# Designing a minibinder against a DUF4325 protein

The target is a DUF4325 domain-containing protein from Cellulophaga lytica, and the sequence used may be just one domain of it. Its binding site is mostly helical and mixes hydrophobic side chains with polar and charged ones.

Target sequence: MKNIDISLFLNNNNAISHSQGTTLYEEIKDLPIGTYKLSFINITRTTTSFLNASIGKLAVLNPSMINSFIFESNNPRIESKINSVLRNAKNYHSHDENIENALLAI

The starting design is an 80-residue minibinder that meets this site with three helices.

Starting sequence: SEVAKKIAEIEKKLEELESLKEEYAETGSEEIRKKVKALIKEILEMIKALAEENGYDPSILLIELINLVEEFLEAIKENQ

Backbone model:
Amino acid sequence: MKNIDISLFLNNNNAISHSQGTTLYEEIKDLPIGTYKLSFINITRTTTSFLNASIGKLAVLNPSMINSFIFESNNPRIESKINSVLRNAKNYHSHDENIENALLAI
Amino acid sequence: SEVAKKIAEIEKKLEELESLKEEYAETGSEEIRKKVKALIKEILEMIKALAEENGYDPSILLIELINLVEEFLEAIKENQ
């Protein structure tokens, strides 16, 4: 199993921007068949923009590849964001309708 | 390309939305809440226009938007 420490990959403890996320996506999208761990242990702060551009994009474009990843975090807020991003990438079909319904409730 | 330029513009607005949503989560400001709602509407319309005018599959952009919208809804619940 190959470990990918996100802080080391980014040379940054903050995984914030969409462009940082795209950079991670480009690194992982073509990895050979295997089991991988993406570690957020050394990440102080992450955002939905970063996660959307990285693991969210991979989950949409290559669902079988994203299942080869184990996500590691010691931060419940980061873990929750990861789970939410992956859930919407895998399971929703009517996102435009769901957004419009949310706007009515806001 | 023109499509890529439009996608980049939408992605920039999604980052702006995330920042504004975080400001709402910190402050509970009704003025910021209204700005977040307006920006969500604007981004959704931009995504729809890109899809209709160019035959572009909006799925990735819609997923990015719904994730931010869900976080904003949680922030509203927490500030009630």

All structures and binding effects here are computed, not measured. Each mutant is made from the running best and compared with it, beginning with the starting design.

## Mutant 1: F72Q and L73F

Problem: Are F72Q and L73F likely to reinforce the interaction with the target?

Solution: No, they likely undermine it severely. Binder Phe72 and Leu73, on helix 3, both rest against the target's terminal Ile106. The mutant cannot be placed reliably on the target, so its contacts are unknown. Polar glutamine or bulkier phenylalanine could each disturb this hydrophobic patch. The starting design remains the running best.

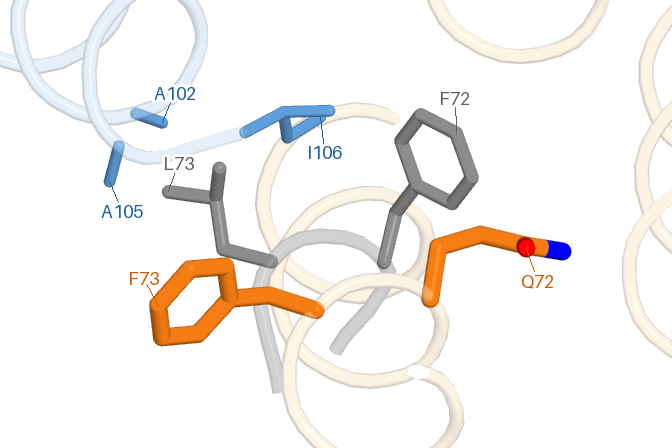
F72Q and L73F near target Ala102, Ala105 and Ile106, with old side chains gray, new ones orange and target residues blue. In every panel, a dashed line is a polar contact in that particular model; the text goes by what most predictions agree on, which may be fewer bonds.

## Mutant 2: V69A

Problem: By the best estimate, does V69A strengthen, weaken or preserve binding?

Solution: It weakens binding, by this estimate. Binder Val69, on helix 3, grazes target Ile99 and Ala102, whereas alanine grazes only Ala102. Even a lightly touching side chain may fill useful space, and removing its methyl groups could leave a gap. The mutation is dropped.

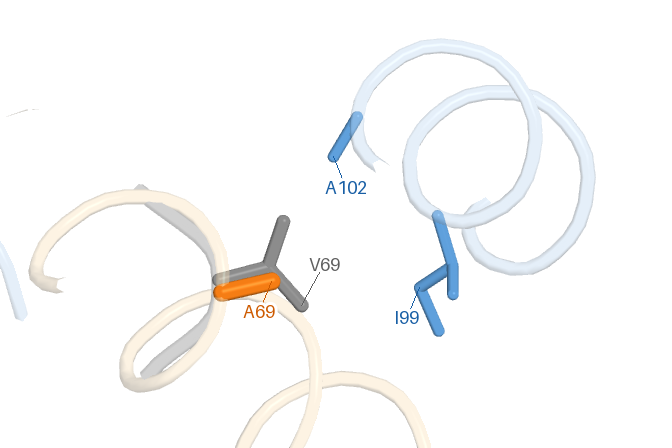
V69A beside target Ile99 and Ala102.

## Mutant 3: L44E and I63S

Problem: Is predicted binding worse or better with L44E and I63S?

Solution: Worse. Binder Leu44, on helix 2, lies against target Ile99 and Glu100. Glutamate keeps the Ile99 contact but brings negative charge close to target Asp96 and Glu100. On helix 3, binder Ile63 packs against target Asn88, Ala89 and His95, which serine only brushes. Repulsion and lost packing are both plausible causes, and neither mutation is kept.

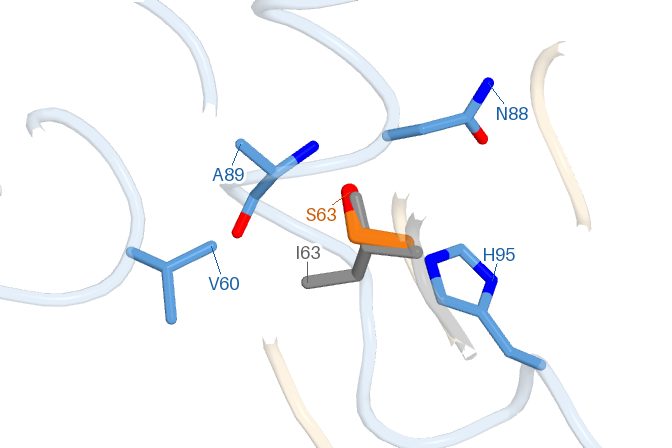
I63S among target Val60, Asn88, Ala89 and His95.

## Mutant 4: E11D and E64M

Problem: If we introduce E11D and E64M, does predicted binding go down?

Solution: Yes, it drops sharply. Binder Glu11, on helix 1, leans on target His18. Binder Glu64, on helix 3, hydrogen-bonds to that histidine and, through the backbone, to target Asn52. No dependable model of the mutant complex emerges. Methionine cannot replace the carboxylate's hydrogen bond, a likely cost, though the shorter Asp11 may also contribute. Both are discarded.

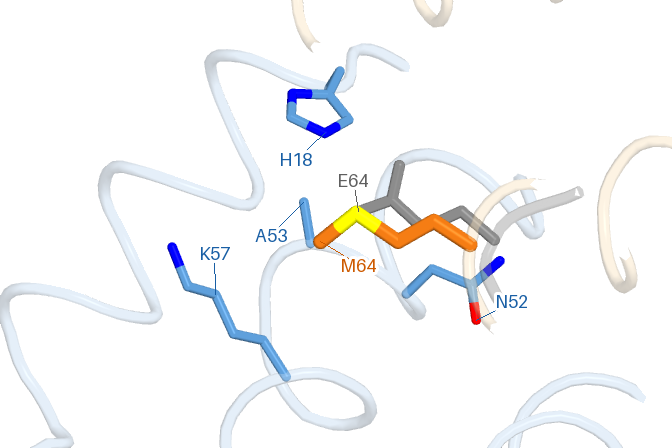
E64M near target His18, Asn52, Ala53 and Lys57.

## Mutant 5: I63V

Problem: Briefly, what is I63V expected to do to binding?

Solution: Improve it. Like isoleucine, binder Val63 packs against target Asn88 and Ala89, but it trades target His95 for target Val60. Valine is smaller yet still branched and hydrophobic, so it may fit this spot more comfortably while keeping packing that serine loses in mutant 3. This mutant becomes the running best.

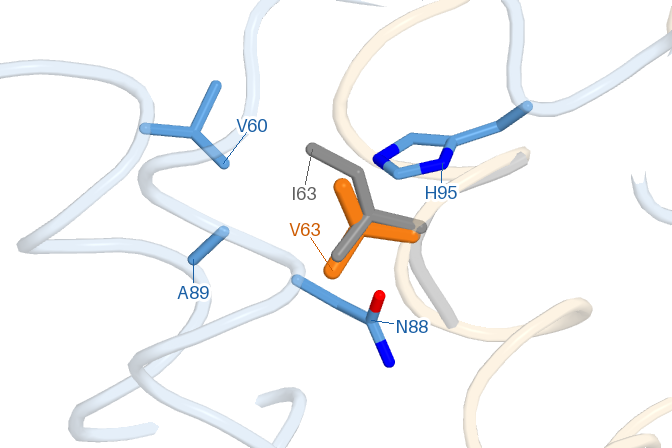
I63V among target Val60, Asn88, Ala89 and His95.

## Mutant 6: V69A with Val63 in place

Problem: Is V69A likely to reinforce the interaction in this background?

Solution: No, it likely undermines it. Binder position 69 again loses its light touch on target Ile99. Binder Leu73 gains contact with target Ala102 and Ala105, while binder Leu62 parts from target Asp96. A loss in both backgrounds suggests that valine's bulk is useful, so Val69 stays.

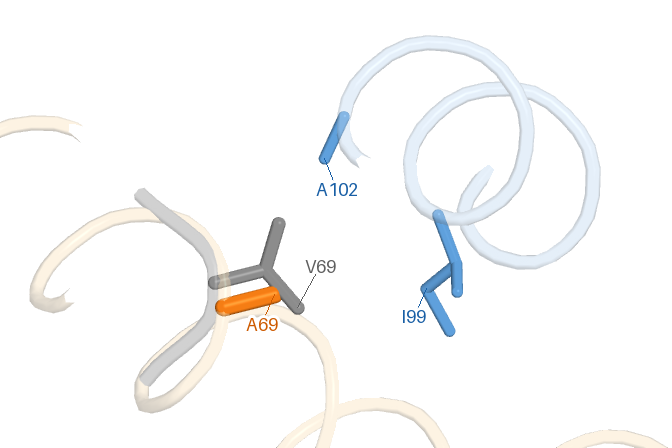
V69A next to target Ile99 and Ala102.

## Mutant 7: N67Y

Problem: What is the best estimate for N67Y: stronger, weaker or preserved binding?

Solution: Much weaker, by this estimate. Binder Asn67, midway along helix 3, hydrogen-bonds to target Asn52 and Asn88 and sits against target Val85. With tyrosine, the binder's placement becomes uncertain. The large ring probably cannot fit or reproduce the bridge made by a compact amide. Asn67 is retained.

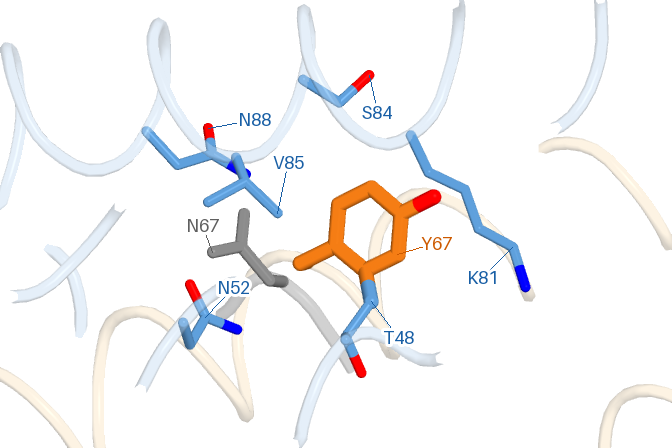
N67Y near target Thr48, Asn52, Val85 and Asn88.

## Mutant 8: K37A

Problem: Does the model make binding worse or better with K37A?

Solution: Neither; it is about the same. Binder Lys37, on helix 2, hydrogen-bonds to the backbone of target Leu103 and lies along Leu103 and Ile106. Alanine keeps only the Ile106 contact. The lysine's bond appears dispensable, or is offset by new contacts such as binder Ser59 and Val63 with target Tyr92. The running best is unchanged.

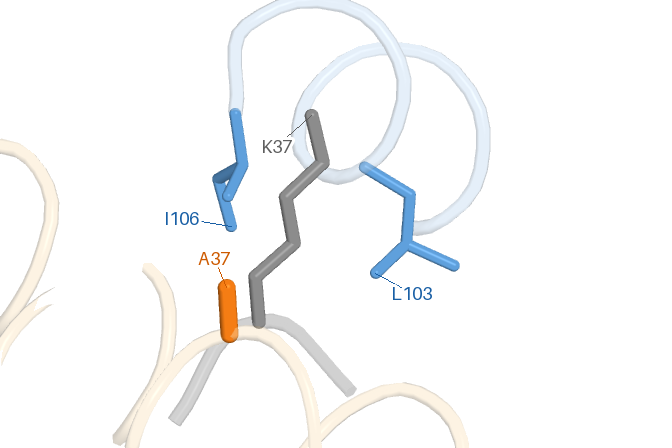
K37A beside target Leu103 and Ile106.

## Mutant 9: K37F and K48H

Problem: With K37F and K48H introduced, is binding expected to go down?

Solution: No, it holds roughly steady. Binder Phe37 covers target Leu103 and Ile106 as lysine does, without the backbone hydrogen bond. Further along helix 2, binder His48 exchanges lysine's salt bridge to target Glu100 for a hydrogen bond and packing with target Asp96. Each swap may be nearly even, or their effects may cancel. Neither is carried forward.

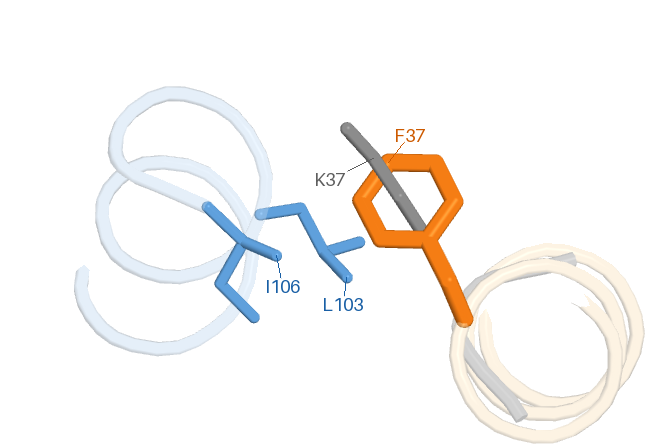
K37F beside target Leu103 and Ile106.

## Mutant 10: I40T and E71S

Problem: In short, how do I40T and E71S affect predicted binding?

Solution: They impair it. Binder Thr40, on helix 2, still meets target Leu103, though it is more polar than isoleucine. Binder Glu71, on helix 3, hydrogen-bonds to target Thr48 and pairs with target Lys81; short, neutral serine loses both interactions. Binder Leu73 and Ile76 also leave target Ile106. The lost glutamate is a plausible cause, but is not tested alone. Both mutations are dropped.

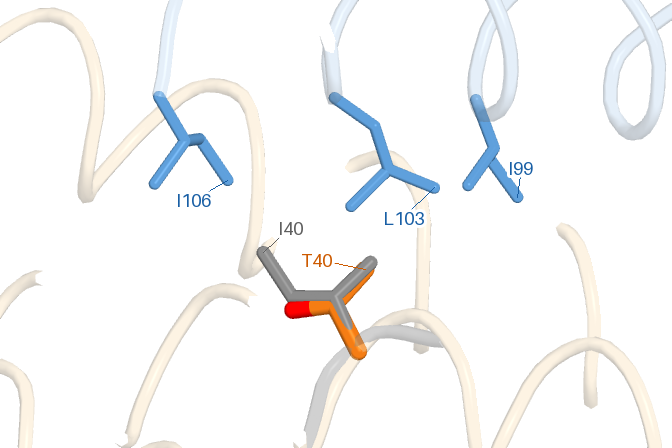
I40T near target Ile99, Leu103 and Ile106.

## Mutant 11: E15N and L68H

Problem: Is the interaction likely to be reinforced by E15N and L68H?

Solution: No, it is likely undermined. Binder Glu15, on helix 1, lies against target His18 and hydrogen-bonds to its backbone. Asparagine still bonds to His18 but loses the packing and the backbone link. On helix 3, binder His68 touches target Thr48 as leucine does, with a more polar surface. Binder Glu64 also loses its backbone bond to target Asn52. Either mutation could be responsible, and neither is kept.

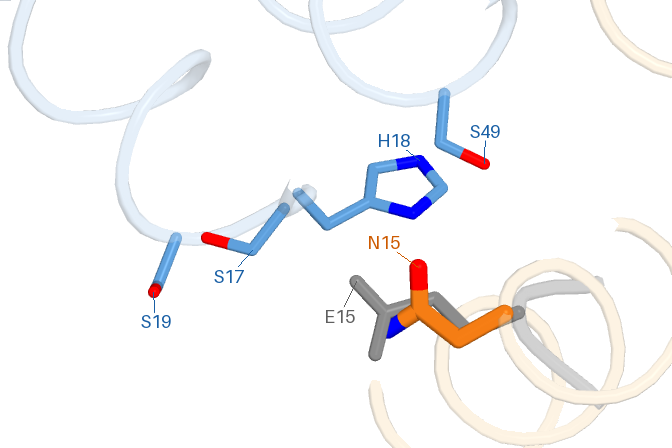
E15N near target Ser17, His18, Ser19 and Ser49.

## Mutant 12: I40L

Problem: As best we can estimate, does I40L strengthen, weaken or preserve binding?

Solution: It roughly preserves it, by this estimate. Binder Leu40 rests on target Leu103 as isoleucine does, suggesting that either hydrophobic shape serves. Binder Lys37 loses its hold on that leucine at no evident net cost, consistent with mutant 8. The running best keeps Ile40.

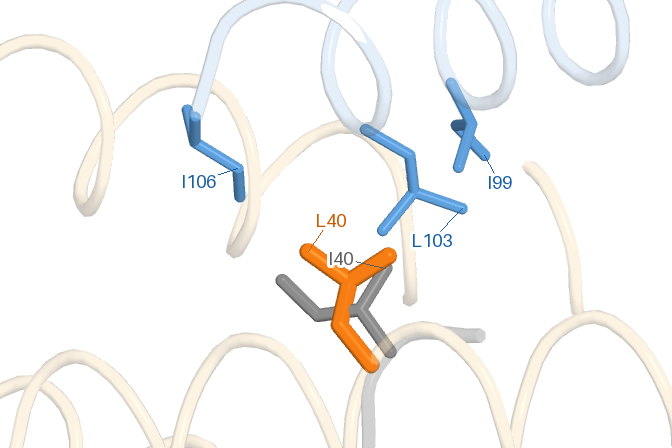
I40L near target Ile99, Leu103 and Ile106.

## Mutant 13: E71I and F72L

Problem: Is computed binding worse or better with E71I and F72L?

Solution: Far worse. No trustworthy bound arrangement is found. Isoleucine at binder position 71 cannot make glutamate's polar links to target Thr48 and Lys81, and leucine at 72 offers target Ile106 less surface than phenylalanine. Both positions also change in earlier losing pairs, so both may matter, though neither is isolated. The pair is discarded.

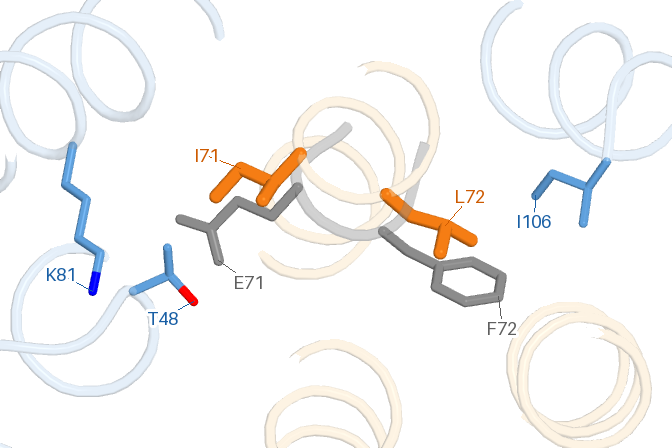
E71I and F72L near target Thr48, Lys81 and Ile106.

## Mutant 14: E11I and K48R

Problem: If we introduce E11I and K48R, does modelled binding go down?

Solution: No, it goes up. Binder Ile11 keeps the contact with target His18, now offering its ring a hydrophobic surface. Binder Arg48 forms salt bridges with both target Asp96 and Glu100, where lysine pairs only with Glu100. Arginine's broad charged group seems suited to this acidic patch, although either mutation could supply the gain. Both enter the running best.

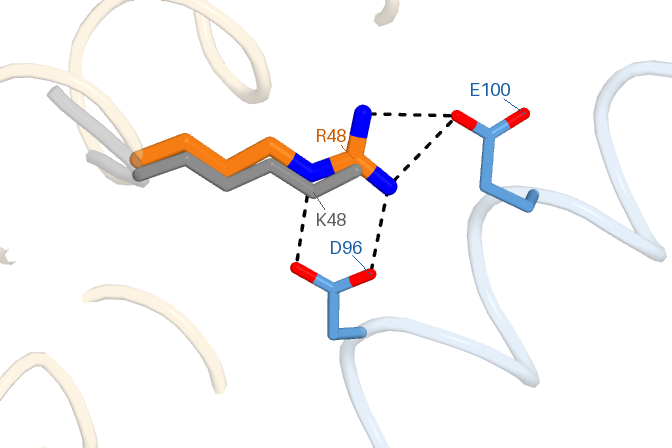
K48R facing target Asp96 and Glu100.

## Mutant 15: E18K and I60L

Problem: Briefly, what is the prediction for binding with E18K and I60L?

Solution: They impair it greatly. Binder Glu18, on helix 1, hydrogen-bonds to the backbones of target Thr48 and Ser49 and to the Ser49 side chain. Lysine keeps only a contact with target Thr47, probably because it cannot accept those bonds. On helix 3, binder Leu60 touches target Lys57 and Val60 but loses isoleucine's contact with target Leu61. Binder Glu15 also lets go of target His18. The blame cannot be divided, and both mutations are dropped.

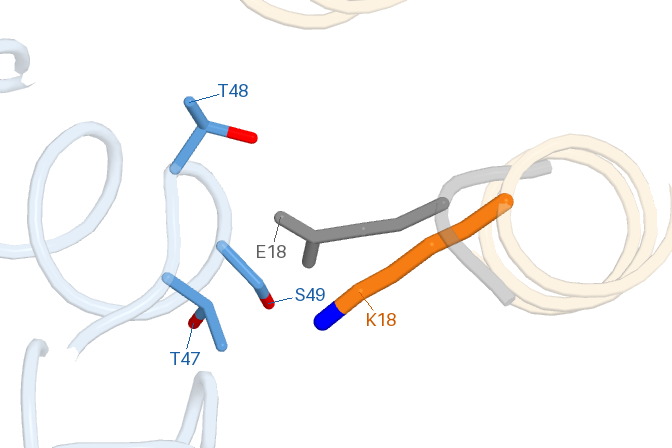
E18K beside target Thr47, Thr48 and Ser49.

## Mutant 16: E18D and I60V

Problem: Are E18D and I60V likely to reinforce the interaction?

Solution: Yes, they likely do. Binder Asp18 keeps the hydrogen bonds to target Ser49 while giving up glutamate's contacts with target Thr47 and Thr48. Binder Val60 packs against target Lys57, Val60 and Leu61, just as isoleucine does. Shorter side chains with the same chemistry may fit more easily, but the contacts do not explain the gain or show which mutation provides it. This mutant becomes the running best.

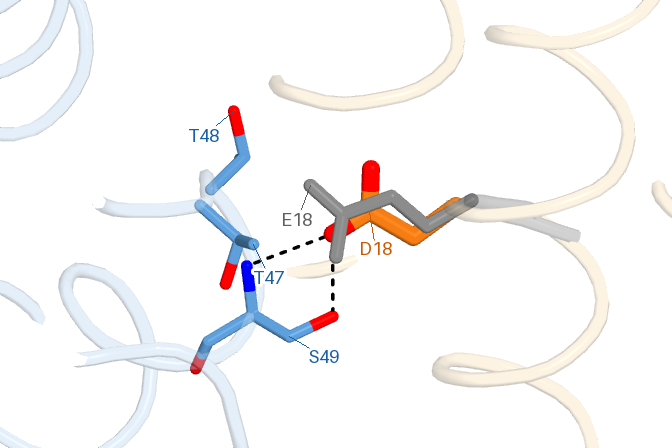
E18D beside target Thr47, Thr48 and Ser49.

## The resulting design

Mutant 16 is the best overall, carrying E11I, E18D, K48R, I60V and I63V. It is predicted to bind far better than the starting design, and its interface is modelled with confidence.

Final sequence: SEVAKKIAEIIKKLEELDSLKEEYAETGSEEIRKKVKALIKEILEMIRALAEENGYDPSVLLVELINLVEEFLEAIKENQ

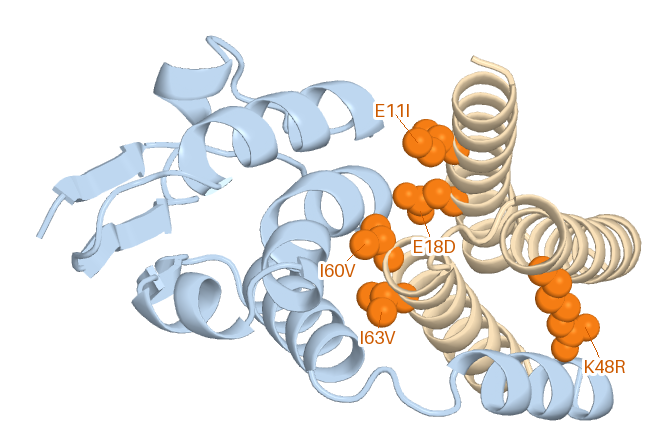
The whole final complex, with the target pale blue, the binder pale orange and side chains that differ from the start as orange spheres.

## What this target wants

On binder helix 3, the predictions favor a polar network: Glu64 for target His18, compact Asn67 between target Asn52 and Asn88, and Glu71 for target Thr48 and Lys81. Around it they favor hydrophobic side chains, with valines at binder positions 60, 63 and 69, and Phe72 and Leu73 against target Ile106.

On binder helix 1, they favor Ile11 and Glu15 against target His18, and a carboxylate at 18 for target Ser49. On helix 2, they favor isoleucine or leucine at 40, Leu44 against target Ile99, and Arg48 for target Asp96 and Glu100. Binder position 37 appears tolerant.

The predictions argue against a bulky ring at binder position 67 and against trimming Val69 to alanine. Less certainly, since the evidence comes from paired mutations, they disfavor negative charge at 44, positive charge at 18, serine at 63, and removing the carboxylates at 64 and 71.